Reshaping a minibinder against a MerR family transcriptional regulator

The binder covers a mostly helical surface near the C-terminus of its target, a MerR family transcriptional regulator from Burkholderiales. Leucines and other nonpolar side chains form a stripe along this surface, with charged residues on its flanks and a phenylalanine beside a short acidic loop at one end.

Target sequence: MSTHFYTPPDVLEAQALSLEELARACRMDSHWVIERVSTGILQCDAGCDAQNLSAHTSWRFSTHTVIRARRIADLERIFDADPQLAALTADLMEEVRQLRKQIKA

The starting design is a 93-residue minibinder that lays its first and third helices against the stripe.

Starting sequence: MSEERRDERLEEIQRRLRRFFRKLSEFEEVLEKYRRFGESNSKFNRLFRKFAEKMKGKPTEEELEELLEIAEDFVDVLLELFRALKEESKESS

Co-folded model of the target and the binder:
Amino acid sequence: MSTHFYTPPDVLEAQALSLEELARACRMDSHWVIERVSTGILQCDAGCDAQNLSAHTSWRFSTHTVIRARRIADLERIFDADPQLAALTADLMEEVRQLRKQIKA
Amino acid sequence: MSEERRDERLEEIQRRLRRFFRKLSEFEEVLEKYRRFGESNSKFNRLFRKFAEKMKGKPTEEELEELLEIAEDFVDVLLELFRALKEESKESS
Repeated sequence: MSTHFYTPPDVLEAQALSLEELARACRMDSHWVIERVSTGILQCDAGCDAQNLSAHTSWRFSTHTVIRARRIADLERIFDADPQLAALTADLMEEVRQLRKQIKA
Repeated sequence: MSEERRDERLEEIQRRLRRFFRKLSEFEEVLEKYRRFGESNSKFNRLFRKFAEKMKGKPTEEELEELLEIAEDFVDVLLELFRALKEESKESS
């Protein structure tokens, strides 16, 4: 029994993407997403069965993952960056952005 | 805003900055392979020392602002490193 993922319809369209939708949002192909999930750089947020990794069609990705994946893809594309360093940099950039908001709050 | 909420907010900011620094330190071996970019490596090491010194004890709100500025500088150095790697890659191809 897979995890139930429910949201209001307009939020679902904004917050949960399939594998193909995520790849398109990143301007990458589906293999890029599959590789980044398999190496742990991206997290599959729903529809991931540890016993059936080939069930890519049921994978769903949250808005947070979509935003993060797009940033990683941009760094890789713009700079030809190593995927691990791109992910580190994306996370540090997000943390700095959040910290700046907290200090100004 | 109550003093208790302000204190909790500042403590959360400090925890996040400490986590930020730990994450950078865990990638130190990966970053070491970029030693050949000596200027960027020197900046990185200077920022590490500065951050570690300011995290001793309980930073004031002003010191937390300074730590965030150092964190922003770390990100800038990473982007400089990426630009250098891309330029080197163009030369190889």

Every structure and outcome here is a computational prediction, and binding has not been measured. All swaps are in the binder, and each variant is built on and compared with the current lead, the best design up to that point.

1. With alanine in place of Val75 and leucine in place of Phe82, predicted binding is weaker. Both positions are on the third helix. Valine rests against target Leu92 and Met93, whereas alanine only grazes Met93. Leucine keeps the ring's contacts with target Phe79, Leu85 and Thr89 but misses Ala81, and binder Glu65 loses its salt bridge to target Arg100. The smaller side chains may leave the interface underfilled, though neither swap can be blamed alone. The starting design remains the current lead.

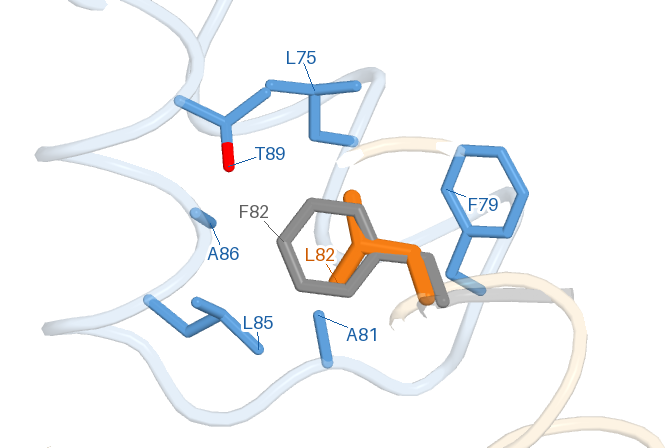
Leucine (orange) in place of Phe82 (gray), with target residues including Phe79, Ala81, Leu85 and Thr89 in blue. These views use one predicted model apiece and draw its polar contacts as dashes; a bond that most other predictions lack is treated as absent in the text.

2. Alanine in place of Leu64 increases predicted affinity. This third-helix position only brushes target Ile103 with either side chain. Elsewhere, binder Arg16 and Arg19 settle against target Gln98 and Glu95 respectively, while binder Leu68 and Glu72 leave target Val96 and binder Glu65 loses its salt bridge. Removing bulk may let the helices seat differently, but the local contacts do not explain the gain. Ala64 is carried forward.

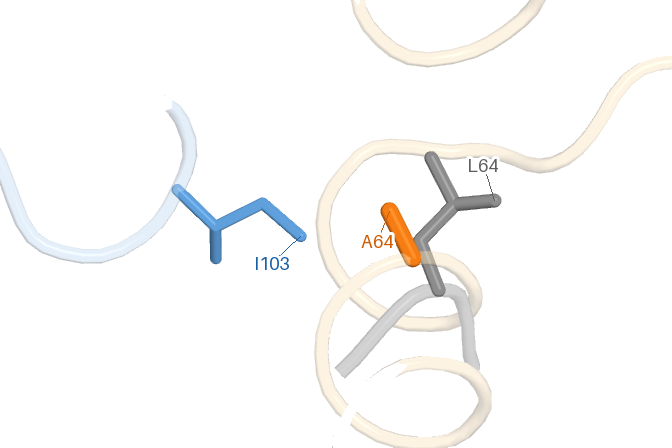
Alanine in place of Leu64, beside target Ile103.

3. Arginine in place of Lys23, together with tyrosine in place of Leu78, makes the modelled interaction much weaker. On the first helix, arginine preserves lysine's salt bridge to target Asp91, but trades target Leu92 for Leu88 and brings its positive charge near target Arg68. On the third, tyrosine presses against target Thr89 and Leu92, which leucine hardly reaches. Charge repulsion or crowding by the large ring could each contribute, and the pair does not separate them. Both swaps are dropped.

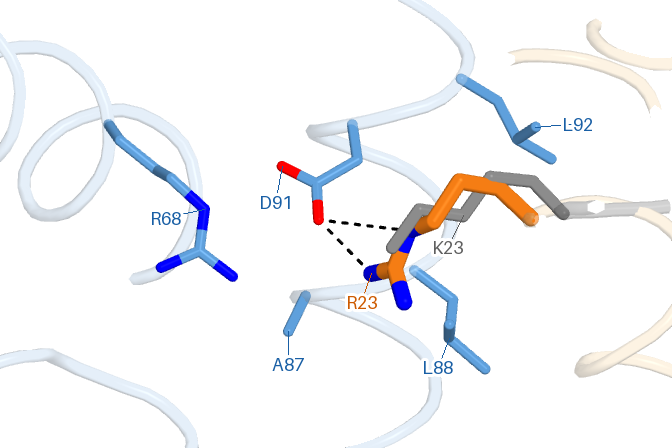
Arginine in place of Lys23, among target Arg68, Leu88, Asp91 and Leu92.

4. With isoleucine in place of Val75 and leucine in place of Phe82, predicted binding is stronger. Valine in the current lead lies against target Met93, while isoleucine, one carbon larger, spans target Leu92, Met93 and Val96. Leucine again gives up target Ala81, and binder Glu26 leaves target Leu88. Since the same leucine appears in variant 1, fuller nonpolar packing at binder position 75 is the likely difference, although those designs also differ at position 64. Both swaps are kept.

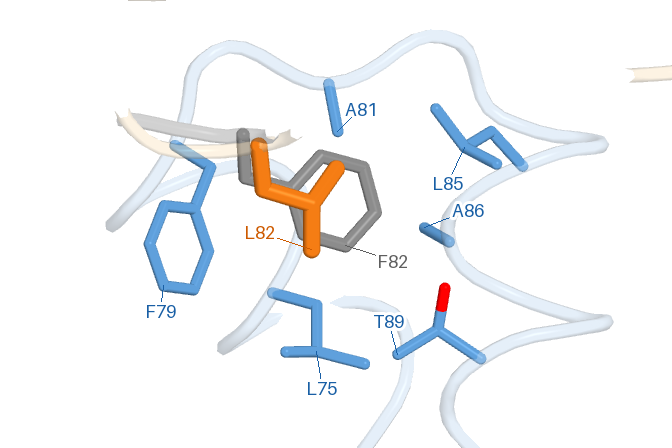
Leucine in place of Phe82, facing target Phe79, Ala81, Leu85 and Thr89.

5. The variant with alanine in place of Val30, isoleucine in place of Leu78 and glutamate in place of Arg83 is superior by the score. On the first helix, valine's packing against target Gln84 and Leu88 gives way to a light touch on Leu85 and Leu88. Isoleucine still meets target Thr89, and glutamate still meets target Phe79. Binder Glu26 regains target Leu88, while binder Lys86 stops packing against target Ile78. These small shifts offer no clear cause, and all three swaps join the current lead without individual credit.

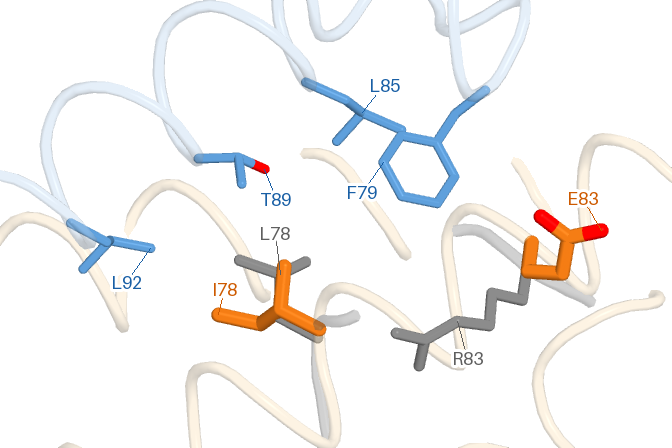
Isoleucine in place of Leu78 and glutamate in place of Arg83, with target Phe79, Leu85, Thr89 and Leu92.

6. Glutamine in place of Arg9 leaves predicted affinity about the same. From the first helix, arginine hydrogen-bonds to the backbone of target Gln102 and Ile103, while the shorter glutamine finds no lasting partner. Binder Tyr34 picks up target Asp82. Hydrogen bonds at the rim may be worth little because water competes for them. Arg9 stays.

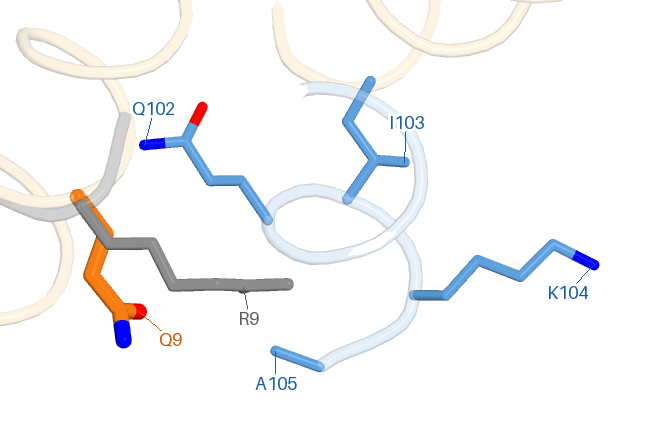
Glutamine in place of Arg9, near target Gln102, Ile103, Lys104 and Ala105.

7. Predicted affinity decreases with threonine in place of Ile75 and isoleucine in place of Glu83. Threonine retains target Met93 and Val96 but loses Leu92, while binder position 83 contacts target Phe79 either way. Binder Leu68 gains target Lys104. A shorter side chain bearing a hydroxyl probably suits the nonpolar stripe less well, which agrees with variants 1 and 4, though the second swap could share the blame. Neither is kept.

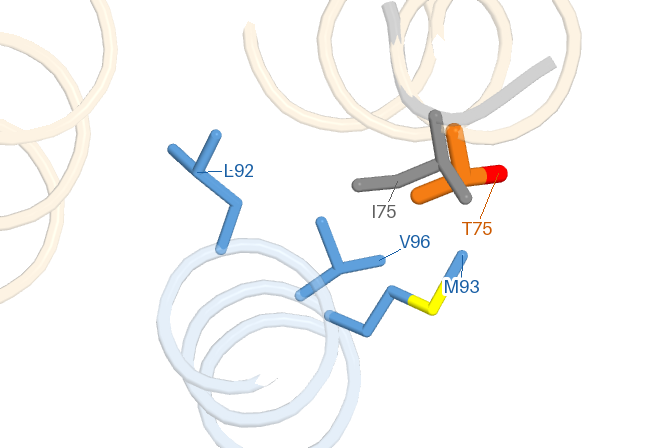
Threonine in place of Ile75, opposite target Leu92, Met93 and Val96.

8. Lysine in place of Ser89 makes little difference to the modelled interaction. Serine, near the end of the third helix, scarcely reaches target Asp80, whereas lysine forms a salt bridge with it and hydrogen-bonds to its backbone. The cost of desolvating and ordering a flexible side chain may cancel the attraction. The current lead keeps serine.

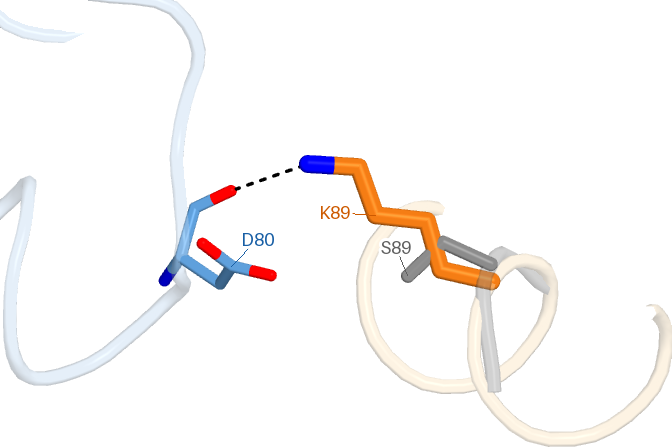
Lysine in place of Ser89, next to target Asp80.

9. With lysine in place of Ser25 and proline in place of Arg35, predicted binding is essentially unchanged. These positions, on the first and second helices, have no stable target contact before or after. Binder Leu31 gains target Leu85 and binder Ala64 closes on target Ile103, without evident benefit. Proline can disrupt a helix, but may be tolerated here because it sits at the start of one. Neither swap is retained.

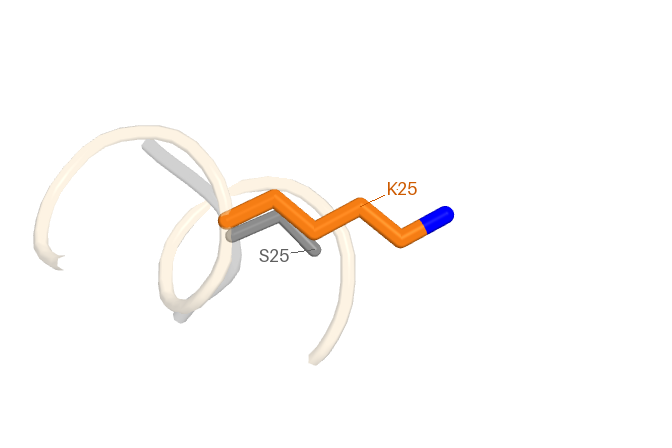
Lysine in place of Ser25, with no target residue near enough to draw.

10. Glutamate in place of Arg16, asparagine in place of Arg18 and isoleucine in place of Leu81 give a variant that is comparable by the score. On the first helix, Arg16 forms a salt bridge with target Glu95 and a hydrogen bond with target Gln102. Glutamate loses these and puts like charges close together, yet lies against target Gln98, Leu99 and Gln102. The other swapped positions stay off the target. New packing, including binder Phe20 on target Leu99, may compensate. The current lead stands.

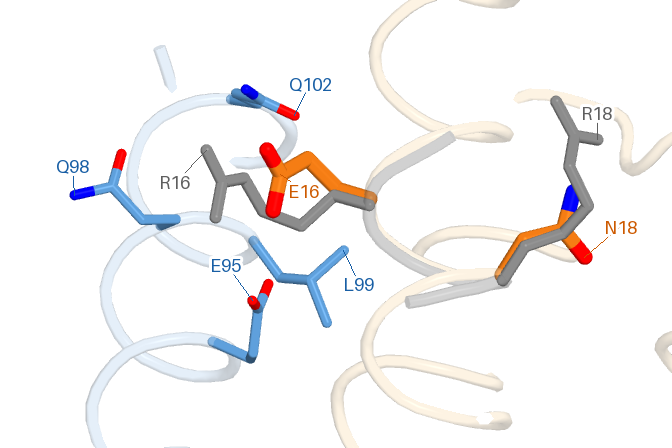
Glutamate in place of Arg16 and asparagine in place of Arg18, with target Glu95, Gln98, Leu99 and Gln102.

11. Predicted affinity holds steady with glycine in place of Arg36 and arginine in place of Lys90. Neither position, on the second and third helices respectively, engages the target in either form, which probably explains the result. Added packing elsewhere, such as binder Lys23 against target Leu88, brings no clear advantage. The swaps are set aside.

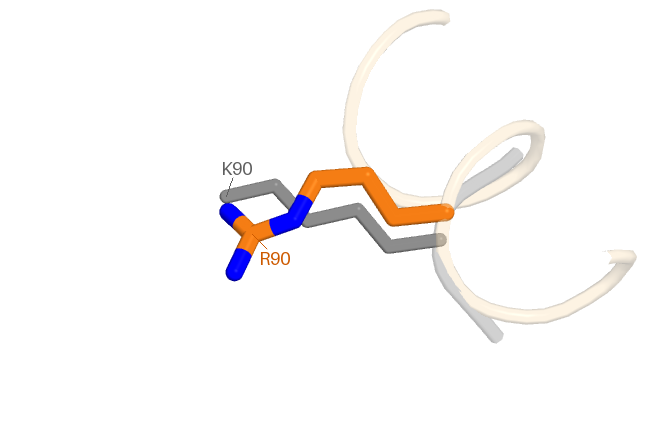
Arginine in place of Lys90, with no target residue within drawing range.

12. With glutamate in place of Arg5, glutamate in place of Arg16 and lysine in place of Glu32, the modelled interaction is about as strong as before. Of these first-helix positions, only 16 consistently meets the target. Glutamate there keeps target Leu99 but loses Glu95, Gln98 and Gln102. Binder Phe20 again gains target Leu99, possibly offsetting the loss. None of the swaps is adopted.

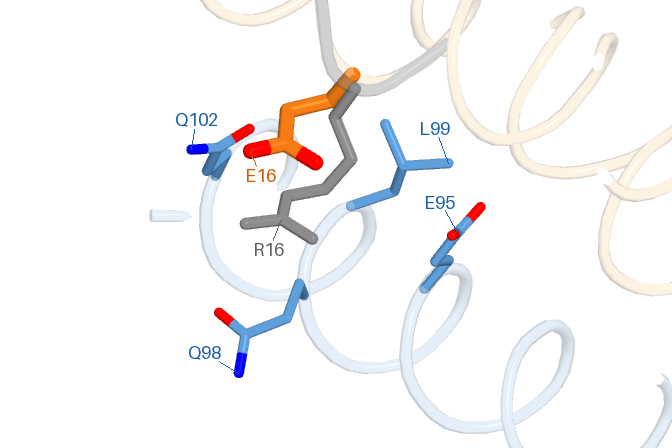
Glutamate in place of Arg16, alongside target Glu95, Gln98, Leu99 and Gln102.

13. Combining glutamate in place of Arg16, arginine in place of Glu65 and lysine in place of Ser89 leaves predicted binding level. Glutamate exchanges the salt bridge to target Glu95 for a like-charge approach, while resting on target Leu99 and Gln102. Binder position 65 skims target Ile103 with either charge, and lysine again pairs with target Asp80. As that lysine is neutral alone, it seems unlikely to be masking a large penalty. The current lead is unchanged.

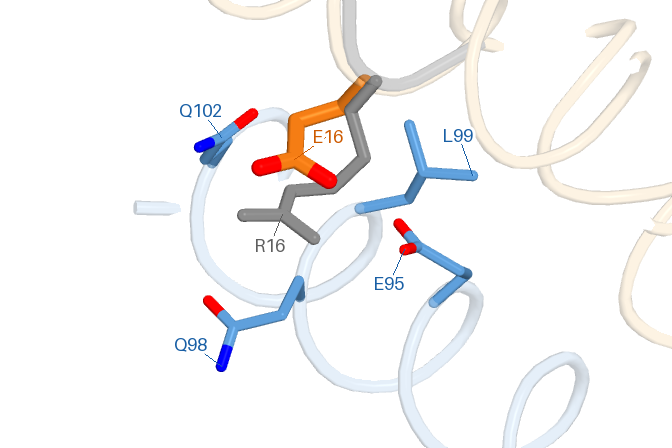
Glutamate in place of Arg16, shown with target Glu95, Gln98, Leu99 and Gln102.

14. Arginine in place of Ser42 and glutamate in place of Asn45 have no appreciable effect on predicted affinity. Both sit on the second helix without a regular target partner before or after, so the added charges presumably matter little to the interface. Neither is carried forward.

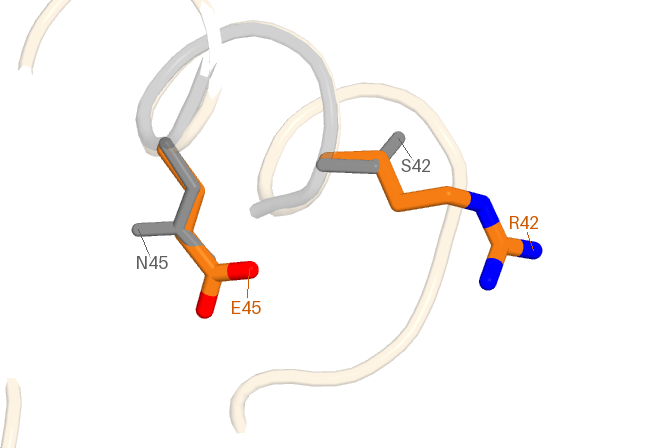
Arginine in place of Ser42 and glutamate in place of Asn45, with no target residue close enough to show.

15. Glutamate in place of Lys58 roughly ties with the current lead by the score. The swap reverses a charge in a binder loop, where neither side chain holds on to the target. Lysine stays.

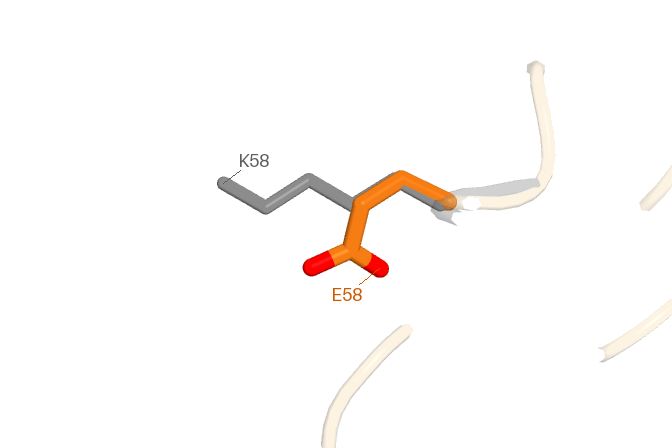
Glutamate in place of Lys58, with the target too distant to draw.

16. The modelled interaction hardly changes with serine in place of Gln14 and lysine in place of Arg15. Although the first helix lines the interface, these positions make no sustained contact with the target, and the replacements remain polar. Both are left out.

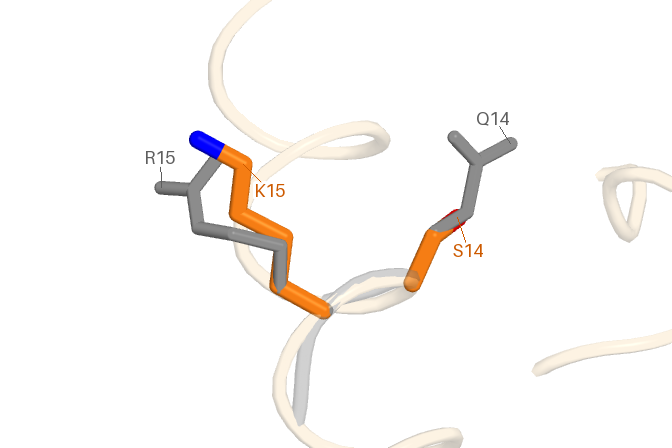
Serine in place of Gln14 and lysine in place of Arg15, without any target residue close enough to appear.

17. With isoleucine in place of Pro59, predicted binding is much the same. This loop position stays clear of the target. Small shifts follow elsewhere, such as binder Lys23 meeting target Leu88 as binder Glu26 leaves it, but they appear to add up to little. Proline is retained.

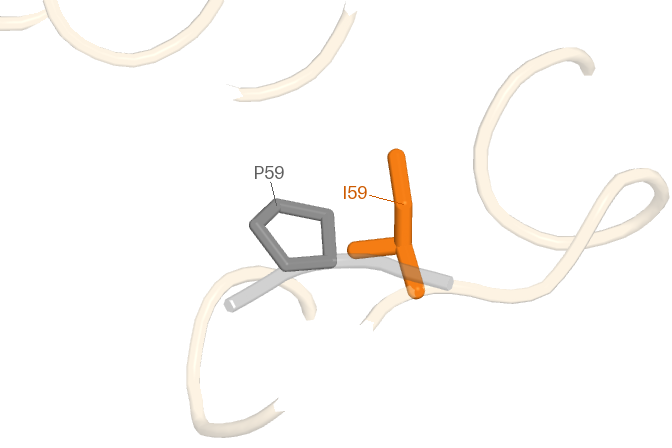
Isoleucine in place of Pro59, with no target residue near enough to include.

18. Arginine in place of Glu65, this time alone, leaves predicted affinity about where it is. Either side chain only grazes target Ile103 from the third helix, suggesting that the current lead has little charge preference here. Glutamate remains.

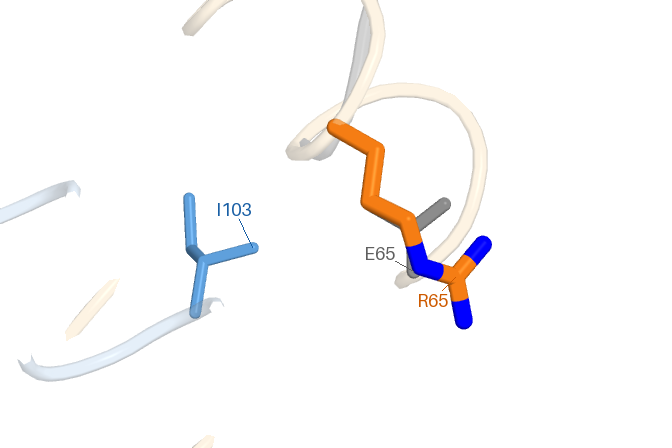
Arginine in place of Glu65, near target Ile103.

19. Methionine in place of Ala30, leucine in place of Ala64 and methionine in place of Ser89 produce no clear change in predicted binding. Binder Met30 reaches target Gln84 and Leu85, binder Leu64 leans on target Ile103, and binder Met89 loses the faint contact with target Asp80. Binder Glu65 and Leu68 also engage target Lys104. Restoring leucine reverses the swap from variant 2, so the other changes may offset it, or alanine's advantage may depend on context. These swaps are not kept.

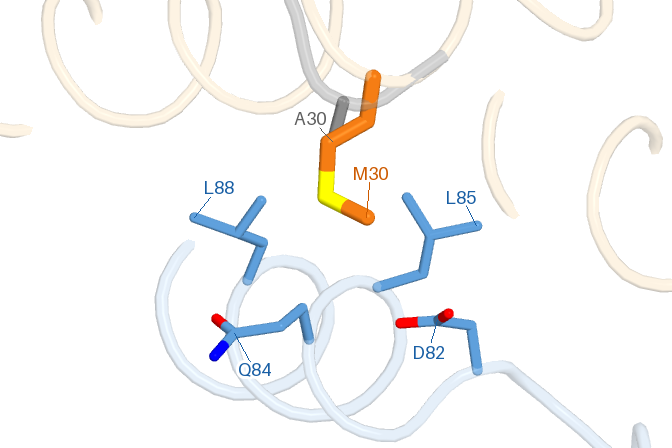
Methionine in place of Ala30, with target Asp82, Gln84, Leu85 and Leu88.

The best design overall is variant 5, which differs from the start by Ala30, Ala64, Ile75, Ile78, Leu82 and Glu83. Its predicted binding is far stronger than that of the starting design, and its interface is modelled with confidence.

Final sequence: MSEERRDERLEEIQRRLRRFFRKLSEFEEALEKYRRFGESNSKFNRLFRKFAEKMKGKPTEEEAEELLEIAEDFIDVILELLEALKEESKESS

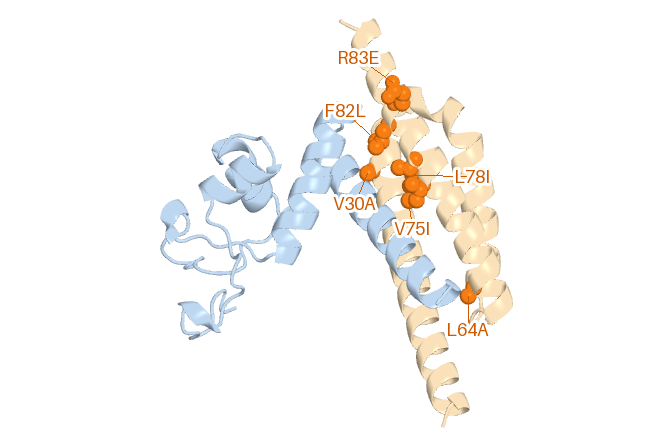
The final complex, with the target in pale blue, the binder in pale orange and side chains that differ from the start as orange spheres.

The predictions favor closely fitted nonpolar side chains along the target's stripe. The best-supported choice is isoleucine at binder position 75, across target Leu92, Met93 and Val96, though it is never tested alone. Binder Ile78 covers target Thr89, binder Leu79 and Leu82 meet target Phe79, and a small alanine at position 64 is the only swap that helps in isolation. Binder Ile13, Leu17, Phe20, Leu24, Phe27 and Leu68 supply further packing, but are never varied.

On the flanks, the modelled binder pairs Arg16 and Arg19 with target Glu95, its Lys23 with target Asp91, and its Glu72 with target Arg100. Polar contacts at binder positions 9, 16 and 89 seem optional, and swaps away from the interface offer little. The predictions disfavor the variants with a small or polar residue at position 75 and, most strongly, the combination of arginine at 23 with tyrosine at 78.